The binder covered a largely hydrophobic surface of the target, a UTRA domain-containing protein from Streptomyces, where a short helix lay beside a set of strands edged with charged residues. All structures and binding outcomes described here were computed, not measured.

The target sequence was: MRPAQGMSLAGPGHPFPWIVELRRRGIDARFALLEIAVLPEPPARIAEALQLTSGQSVALRHLSLAFDGEPAALIKVFFPHDIVAGTPITGRRLIRGGIPSLLTRLGHATLRCVDTVTAQVPTPEQNTLLRLPAAVPLLRTFRVGHNSGDRPVIVTDAVEAAHLFELQYEFSPTPSR

The starting design, a 63-residue minibinder, was: MDFADAFDSADSMDRYMRALIEEAVDAIRERKRNGGNNKEKERELQALLFALIRALIFYGDTD

Predicted structure:
């Protein structure tokens, strides 16, 4: 099983008890809710990715992930407010069963994702929240998820500390002329 | 194998997730026994943690 295969996971919204399974095995994985908000003026890239028009709001869930108290990732999740208003998405609790399962129950199962992956220098806020050593770059993933009608319904904009991972590729080069 | 191409059911996804957790836990326990002094094992742990972190980013906003 190759670790890089998990990067493209776009499953059918089936819940999996990650926190419970890790804790049973001695790994304390913990999410913290940093900010839950409705943004009447979404960031330009988010509005473009969600194909919003003027006057449309987004719901934001901003979280951190830590293992045994060590920060591993910062995660911003954005939704068109019209599809999530009055649901647990706008609430100040972690989502029972996870976001993909909830979106599926709302009629917005994510059936296609487009990932944009970049390396970047941490912002001062990211550096503080991740407690990064000097000169540690971030891996950023900007994922846009689309429902069955090909409507963009979720953006996940996440960063993770690059010093926690290594990707290894093995291949045979094509002969050149 | 591409993960999106390999999974045709919730059961096969669950098996992948459980295998990932099992391998990560095994690697952490091995590190505890060897004090983190095995460079090959440290690389394996970093790869497993990477996969686990990404799975939690996209599927783990839950209690």
């Amino acid at each position: 099983m190759r670790p890089a295969q998990g990067m493209s996971l776009a499953g059918p919204g089936h819940p999996f008890p990650w926190i419970v399974e890790l804790r049973r095995r001695g790994i304390d994985a913990r999410f913290a809710l940093l900010e839950i908000a409705v943004l009447p003026e979404p960031p330009a890239r988010i509005a473009e990715a969600l194909q919003l028009t003027s006057g449309q709001s987004v719901a934001l869930r901003h979280l951190s992930l830590a293992f045994d108290g060590e920060p591993a990732a910062l995660i911003k999740v954005f939704f068109p407010h019209d599809i999530v208003a009055g649901t647990p998405i706008t609430g100040r609790r972690l989502i029972r069963g996870g976001i993909p399962s909830l979106l599926t129950r709302l009629g917005h199962a994510t059936l296609r994702c487009v990932d944009t992956v970049t390396a970047q220098v941490p912002t001062p806020e990211q550096n503080t929240l991740l407690r990064l050593p000097a000169a540690v770059p971030l891996l950023r993933t900007f994922r846009v998820g689309h429902n069955s009608g090909d409507r963009p319904v979720i953006v996940t904009d996440a960063v993770e500390a690059a010093h926690l991972f290594e990707l290894q590729y093995e291949f045979s080069p094509t002969p050149s002329r | 194998m591409d993960f999106a191409d390999a999974f045709d059911s919730a059961d096969s996804m669950d098996r992948y997730m459980r295998a990932l957790i099992e391998e990560a836990v095994d690697a952490i326990r091995e590190r505890k026994r060897n004090g983190g002094n095995n460079k090959e094992k440290e690389r394996e742990l970093q790869a497993l943690l990477f996969a686990l972190i990404r799975a939690l980013i996209f599927y783990g906003d839950t209690d």

Initially, the binder's helix 2 ran along target F16, W18 and R25. Helix 3 lay against target L22, L65, F67 and E160, and the C-terminal loop reached target I95.

## Position 10

The mutant carrying A to P at position 10 was predicted to bind more avidly than the starting design. A10, in helix 2, had packed against target H14. Proline made no steady contact, but binder M13 took up H14 and binder R29 hydrogen-bonded to the backbone of target R25. Other contacts were lost, so the source of the gain was unclear. This variant became the working design.

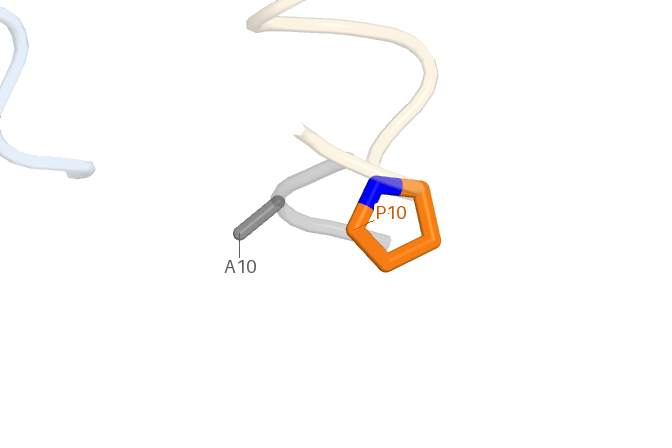
A to P at position 10, with the old side chain gray, the new one orange and no target residue (otherwise blue) close enough to draw. Each close-up shows one of several predicted models, with close polar atoms joined by dashes; some don't hold up in repeat predictions, and the text doesn't count them.

## Position 49

With L to Y at position 49, the binder was predicted to underperform the working design. L49, in helix 3, had no steady target contact, and the variant could not be placed reliably, so contacts did not explain the decline. Leucine was retained.

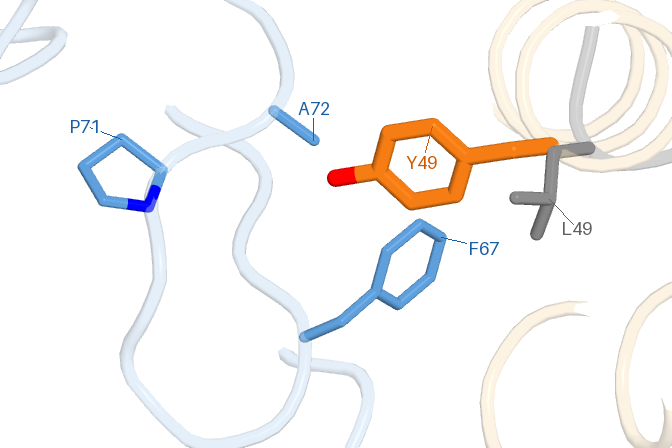
L to Y at position 49, with target F67, P71 and A72.

## Positions 51, 52 and 56

The model suggested that A to G at position 51, L to M at 52 and L to V at 56 together left affinity far lower. Both leucines had packed against target W18, L22 and F67, with L56 also reaching F31 and L65. No dependable complex emerged. Valine may have underfilled this hydrophobic patch, or glycine loosened helix 3, but the effects were inseparable.

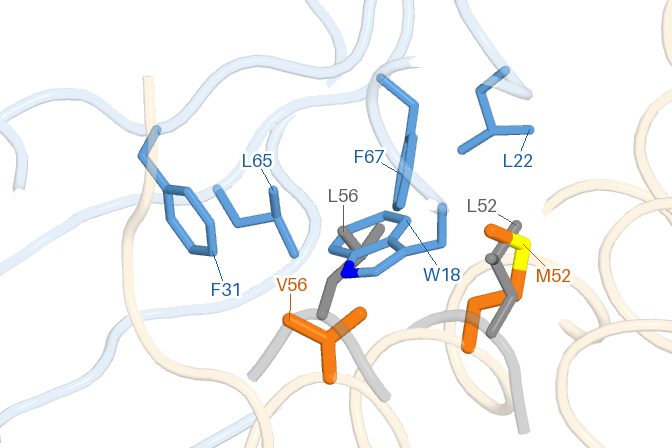
L to M at position 52 and L to V at 56, with target W18, L22, F31, L65 and F67.

## Positions 20, 50 and 54

The mutant combining L to D at position 20, F to M at 50 and R to T at 54 was expected to bind far less avidly. L20 had only grazed the target, whereas F50 had packed against target L139 and F165, and R54 had formed salt bridges with target D115 and E160. The variant's placement was uncertain. Lost aromatic packing, lost charge pairing or an aspartate disturbing the fold could each have contributed.

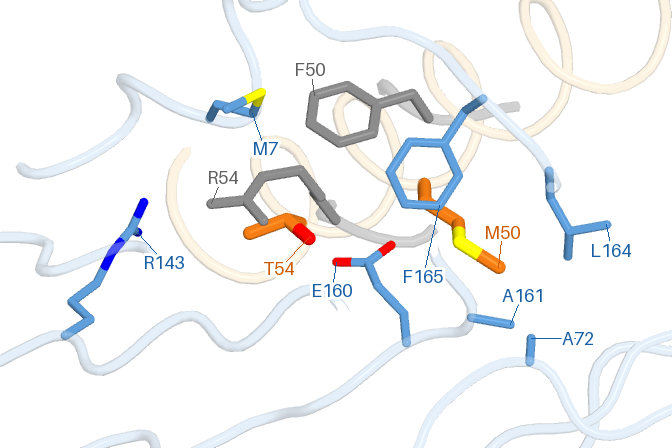
F to M at position 50 and R to T at 54, laid onto the earlier pose near target R143, E160 and F165.

## Positions 18, 57 and 61

With R to W at position 18, I to E at 57 and D to W at 61, the modelled binder fell far short of the working design. R18 and D61 had formed salt bridges with target E21 and R61, respectively, while I57 had packed against target A73, I75 and A158. No reliable arrangement was found. The mutations removed charge pairs and brought an acid to a nonpolar site, any of which might have been costly.

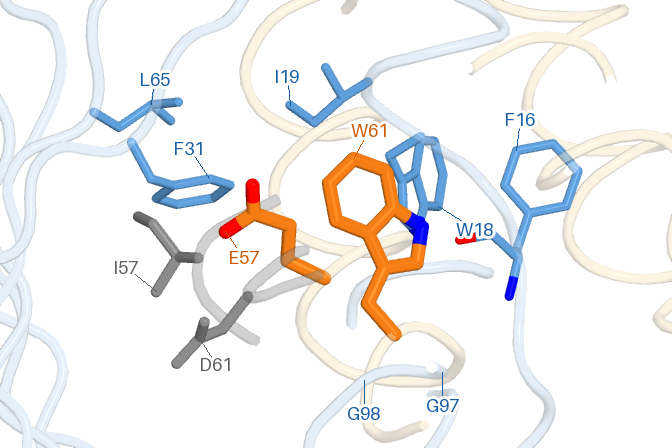
I to E at position 57 and D to W at 61, laid onto the earlier pose near target W18, F31 and L65.

## Position 62

The model suggested that T to I at position 62 lowered affinity sharply. T62, in the terminal loop, had hydrogen-bonded to the backbone of target I95 and G97, and the variant found no well-defined position. Isoleucine lacks a hydroxyl, so in this setting the loop may have lost an anchor without gaining another.

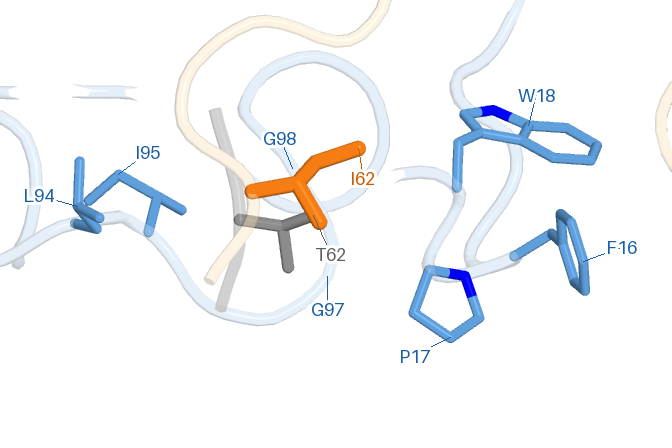
T to I at position 62, with target W18, I95 and G97.

## Positions 44, 59 and 60

The mutant with E to R at position 44, Y to R at 59 and G to P at 60 was predicted to bind much less avidly. Y59 had packed against target L9 and P100, whereas E44 and G60 made little or no contact. The complex could not be modelled with confidence. Removing the ring or stiffening the loop with proline may have been responsible. None of the mutations was kept.

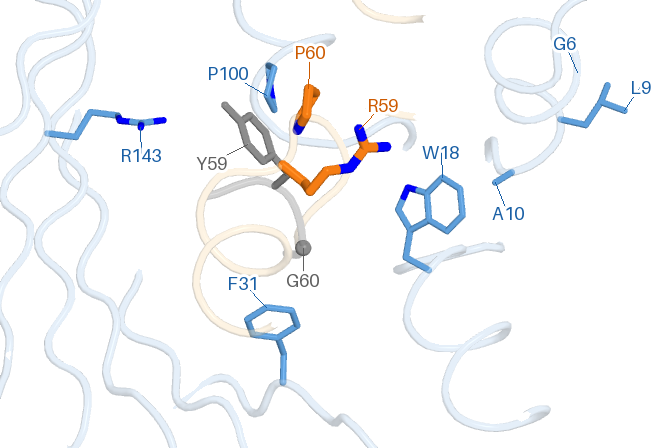
Y to R at position 59 and G to P at 60, with target L9, W18, F31 and P100.

## Positions 28, 62 and 63

With I to K at position 28, T to I at 62 and D to Q at 63, the binder was predicted to outbind the working design. Its pose shifted. Where I28 had brushed target I27, lysine formed a salt bridge with target D68 and a hydrogen bond to the G26 backbone. I62 packed among target F31, L63, I75, V77, I99 and P100. Q63 kept aspartate's contact with target L94, added F31, and made hydrogen bonds through its backbone to target R61 and I95.

Since isoleucine at 62 had fared poorly alone, it probably needed one or both accompanying mutations to settle into this pocket. All three were carried forward.

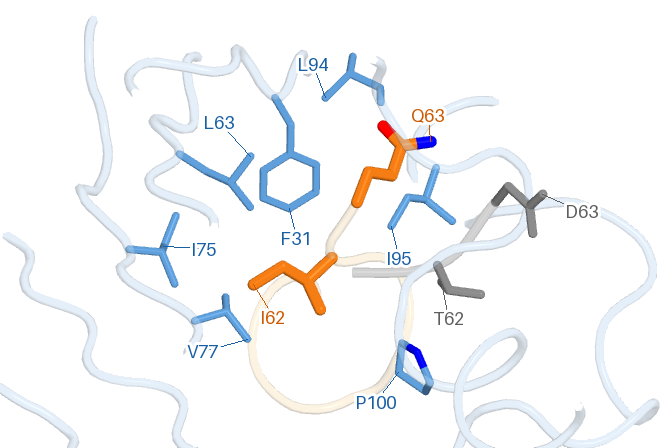
T to I at position 62 and D to Q at 63, with target F31, L63, I75, L94 and I95.

## Position 8

The model suggested that D to K at position 8 left affinity about where it was. D8, in helix 1, had only skimmed target Q5, and lysine made no steady contact. Charge seemed unimportant at this peripheral site, and aspartate stayed.

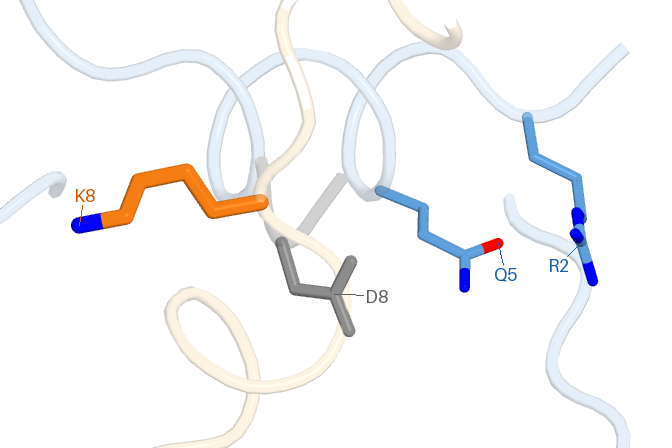
D to K at position 8, with target R2 and Q5.

## Position 63

The mutant with Q to E at position 63 was expected to bind far less avidly. Glutamate kept target L94 but lost F31 and the hydrogen bonds to target R61 and I95. The pose shifted, and binder L56 left target L22. Since the two side chains are similar in size, the negative charge probably hindered seating beside the hydrophobic pocket.

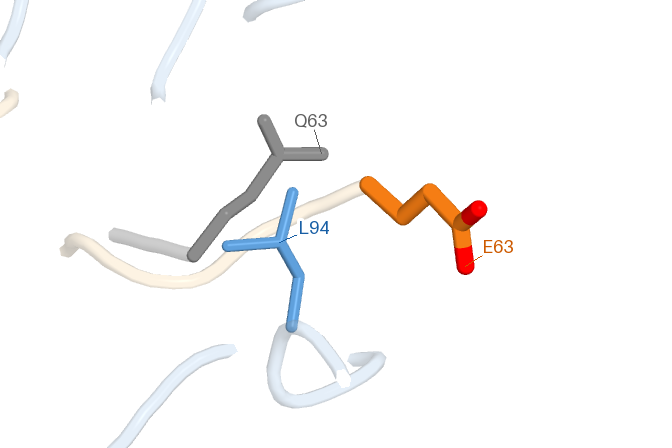
Q to E at position 63, with target L94.

## Positions 8, 50 and 63

With D to K at position 8, F to Y at 50 and Q to F at 63, computed binding fell well below that of the working design. K8 again made no steady contact. Y50 kept target F165 but exchanged E160 for L164. F63 packed against target F31 and L63 but lacked glutamine's backbone hydrogen bonds, and the pose shifted. As the lysine had been neutral alone, one or both aromatic mutations were the likelier cause.

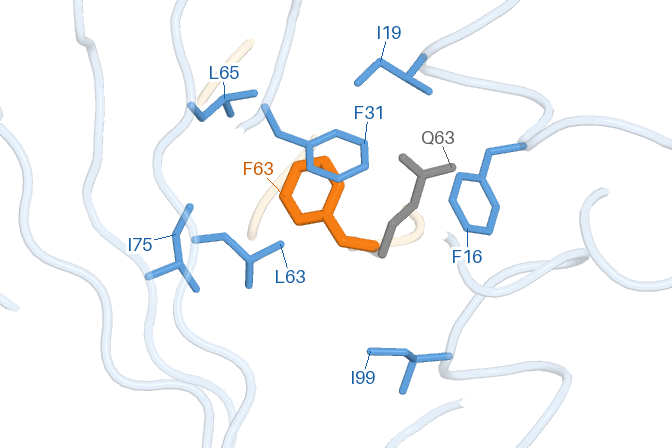
Q to F at position 63, with target F31, L63, L65 and I75.

## Position 7

The model suggested that F to E at position 7 left affinity essentially unchanged. F7 had only grazed target R2 and Q5, and glutamate had no steady partner, consistent with a minor interface role for helix 1. The mutation was not adopted.

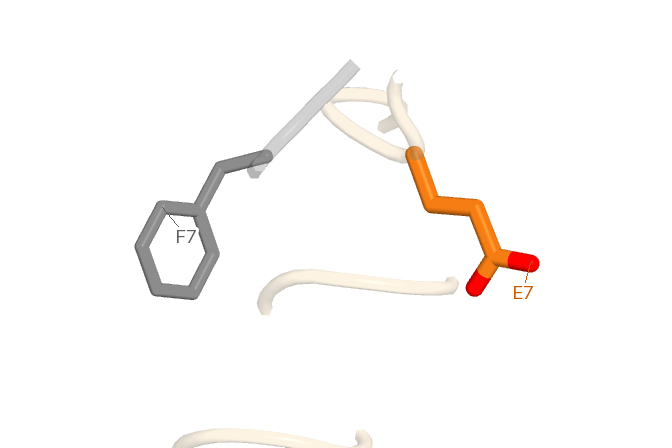
F to E at position 7, with no target residue close enough to draw.

## Position 63 and aspartate

The mutant with Q to D at position 63 was predicted to bind far less avidly. Like glutamate, aspartate retained only target L94, the pose shifted, and binder F58 lost its backbone hydrogen bond to target R143. This reversion isolated glutamine's importance alongside K28 and I62, probably in holding the terminal loop in place.

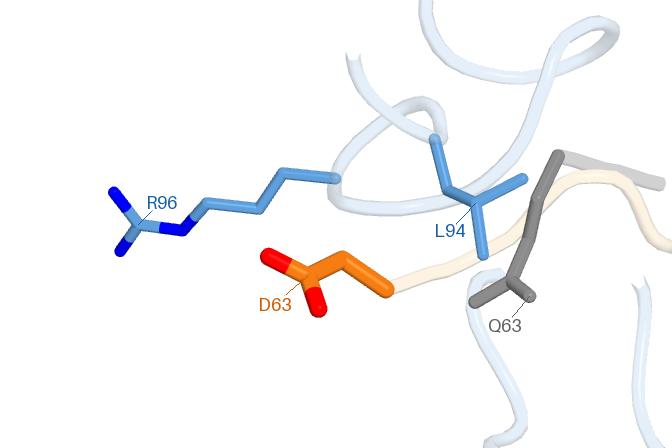
Q to D at position 63, with target L94 and R96.

## Position 28

With K to Y at position 28, the binder was expected to underperform the working design by a wide margin. Tyrosine packed against target I27 but gave up the bonds to G26 and D68, while binder D14 and R18 lost target W18. Nonpolar contact apparently could not replace a positive charge tethering helix 2, and lysine was retained.

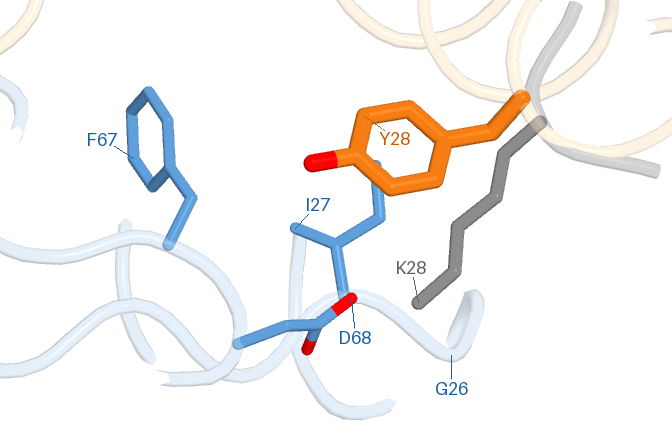
K to Y at position 28, with target G26, I27, F67 and D68.

## Position 57

The model suggested that I to V at position 57 made little difference to affinity. The shorter side chain lost target A158 but still packed against I75, which seemed sufficient. Isoleucine remained in the working design.

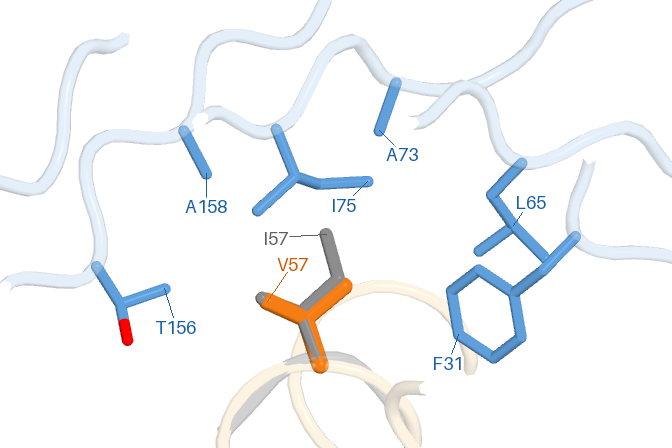
I to V at position 57, with target L65, I75 and A158.

## Position 53

The mutant with I to S at position 53 was predicted to bind more avidly. Isoleucine had packed against target L65, F67, A72 and E160. Serine kept F67 and hydrogen-bonded to E160, while binder R54 gained a backbone hydrogen bond to E160 and binder I57 reached target L65. A small hydroxyl-bearing residue probably suited the carboxylate better and let helix 3 settle closer. This variant became the working design.

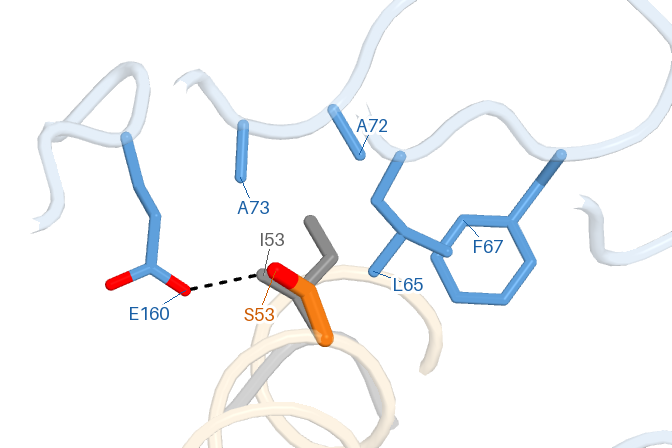
I to S at position 53, with target L65, F67, A72 and E160.

## Position 22

With E to D at position 22, the binder was predicted to match the working design. Both acids formed a salt bridge with target R25, suggesting that side-chain length mattered little here. Glutamate was kept.

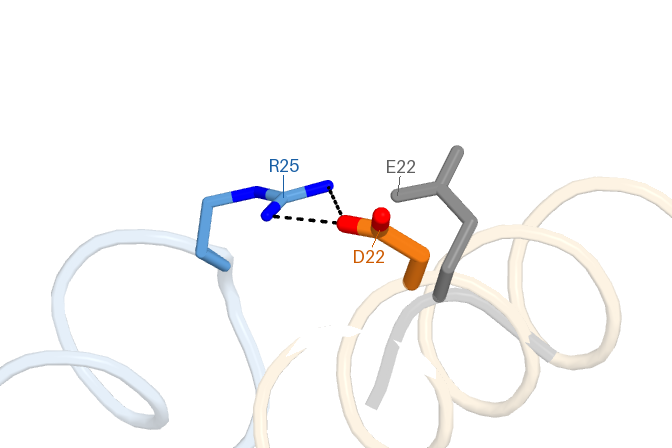
E to D at position 22, with target R25.

## Position 49 in the shifted pose

The model suggested that L to Y at position 49 now left affinity about the same. Tyrosine kept leucine's contact with target F67, added I27 and hydrogen-bonded to D68, without a net gain. The intervening pose shift may have accommodated a ring that had earlier been unfavorable. The mutation was not adopted.

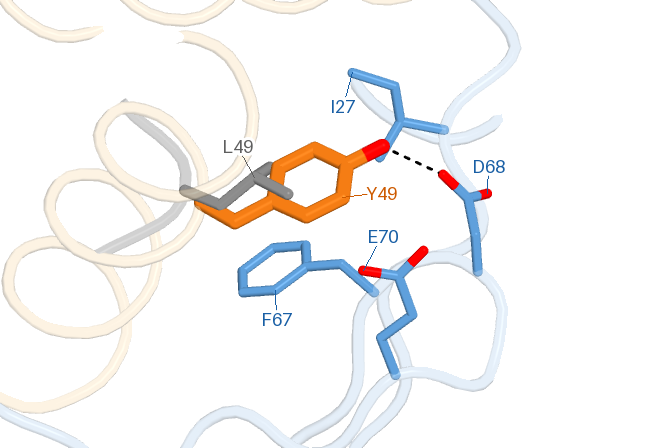
L to Y at position 49, with target I27, F67, D68 and E70.

## The resulting interface

The best design carried A to P at position 10, I to K at 28, I to S at 53, T to I at 62 and D to Q at 63. It was predicted to bind far better than the starting design, with a confidently modelled interface.

Its sequence was: MDFADAFDSPDSMDRYMRALIEEAVDAKRERKRNGGNNKEKERELQALLFALSRALIFYGDIQ

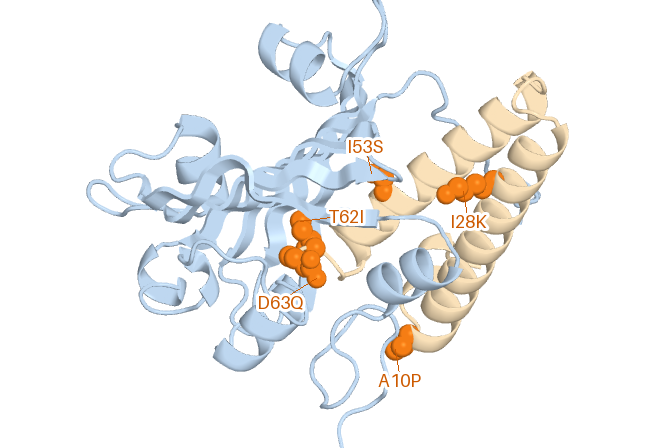
The final complex, with the target pale blue, the binder pale orange and side chains differing from the start as orange spheres.

The predictions favored a hydrophobic center: binder I21, L52 and L56 over the patch formed by target W18, L22 and F67, and isoleucine or valine at 57 against target I75. Binder F50 and F58 supplied aromatic packing on target F165 and R143, although neither was tested alone. Around this center, they favored matched polar groups: lysine at 28 for target D68, either acid at 22 for target R25, and serine at 53 beside R54 for target E160. In the terminal loop, isoleucine at 62 filled the pocket around target F31 and I99 when accompanied by K28 and a neutral glutamine at 63.

The predictions disfavored an acid at 63 in that arrangement, tyrosine at 28, and isoleucine at 62 introduced alone. Combined mutations that disturbed the packing and charge pairs of helix 3 also fared poorly, whereas positions 7 and 8 tolerated the changes tried.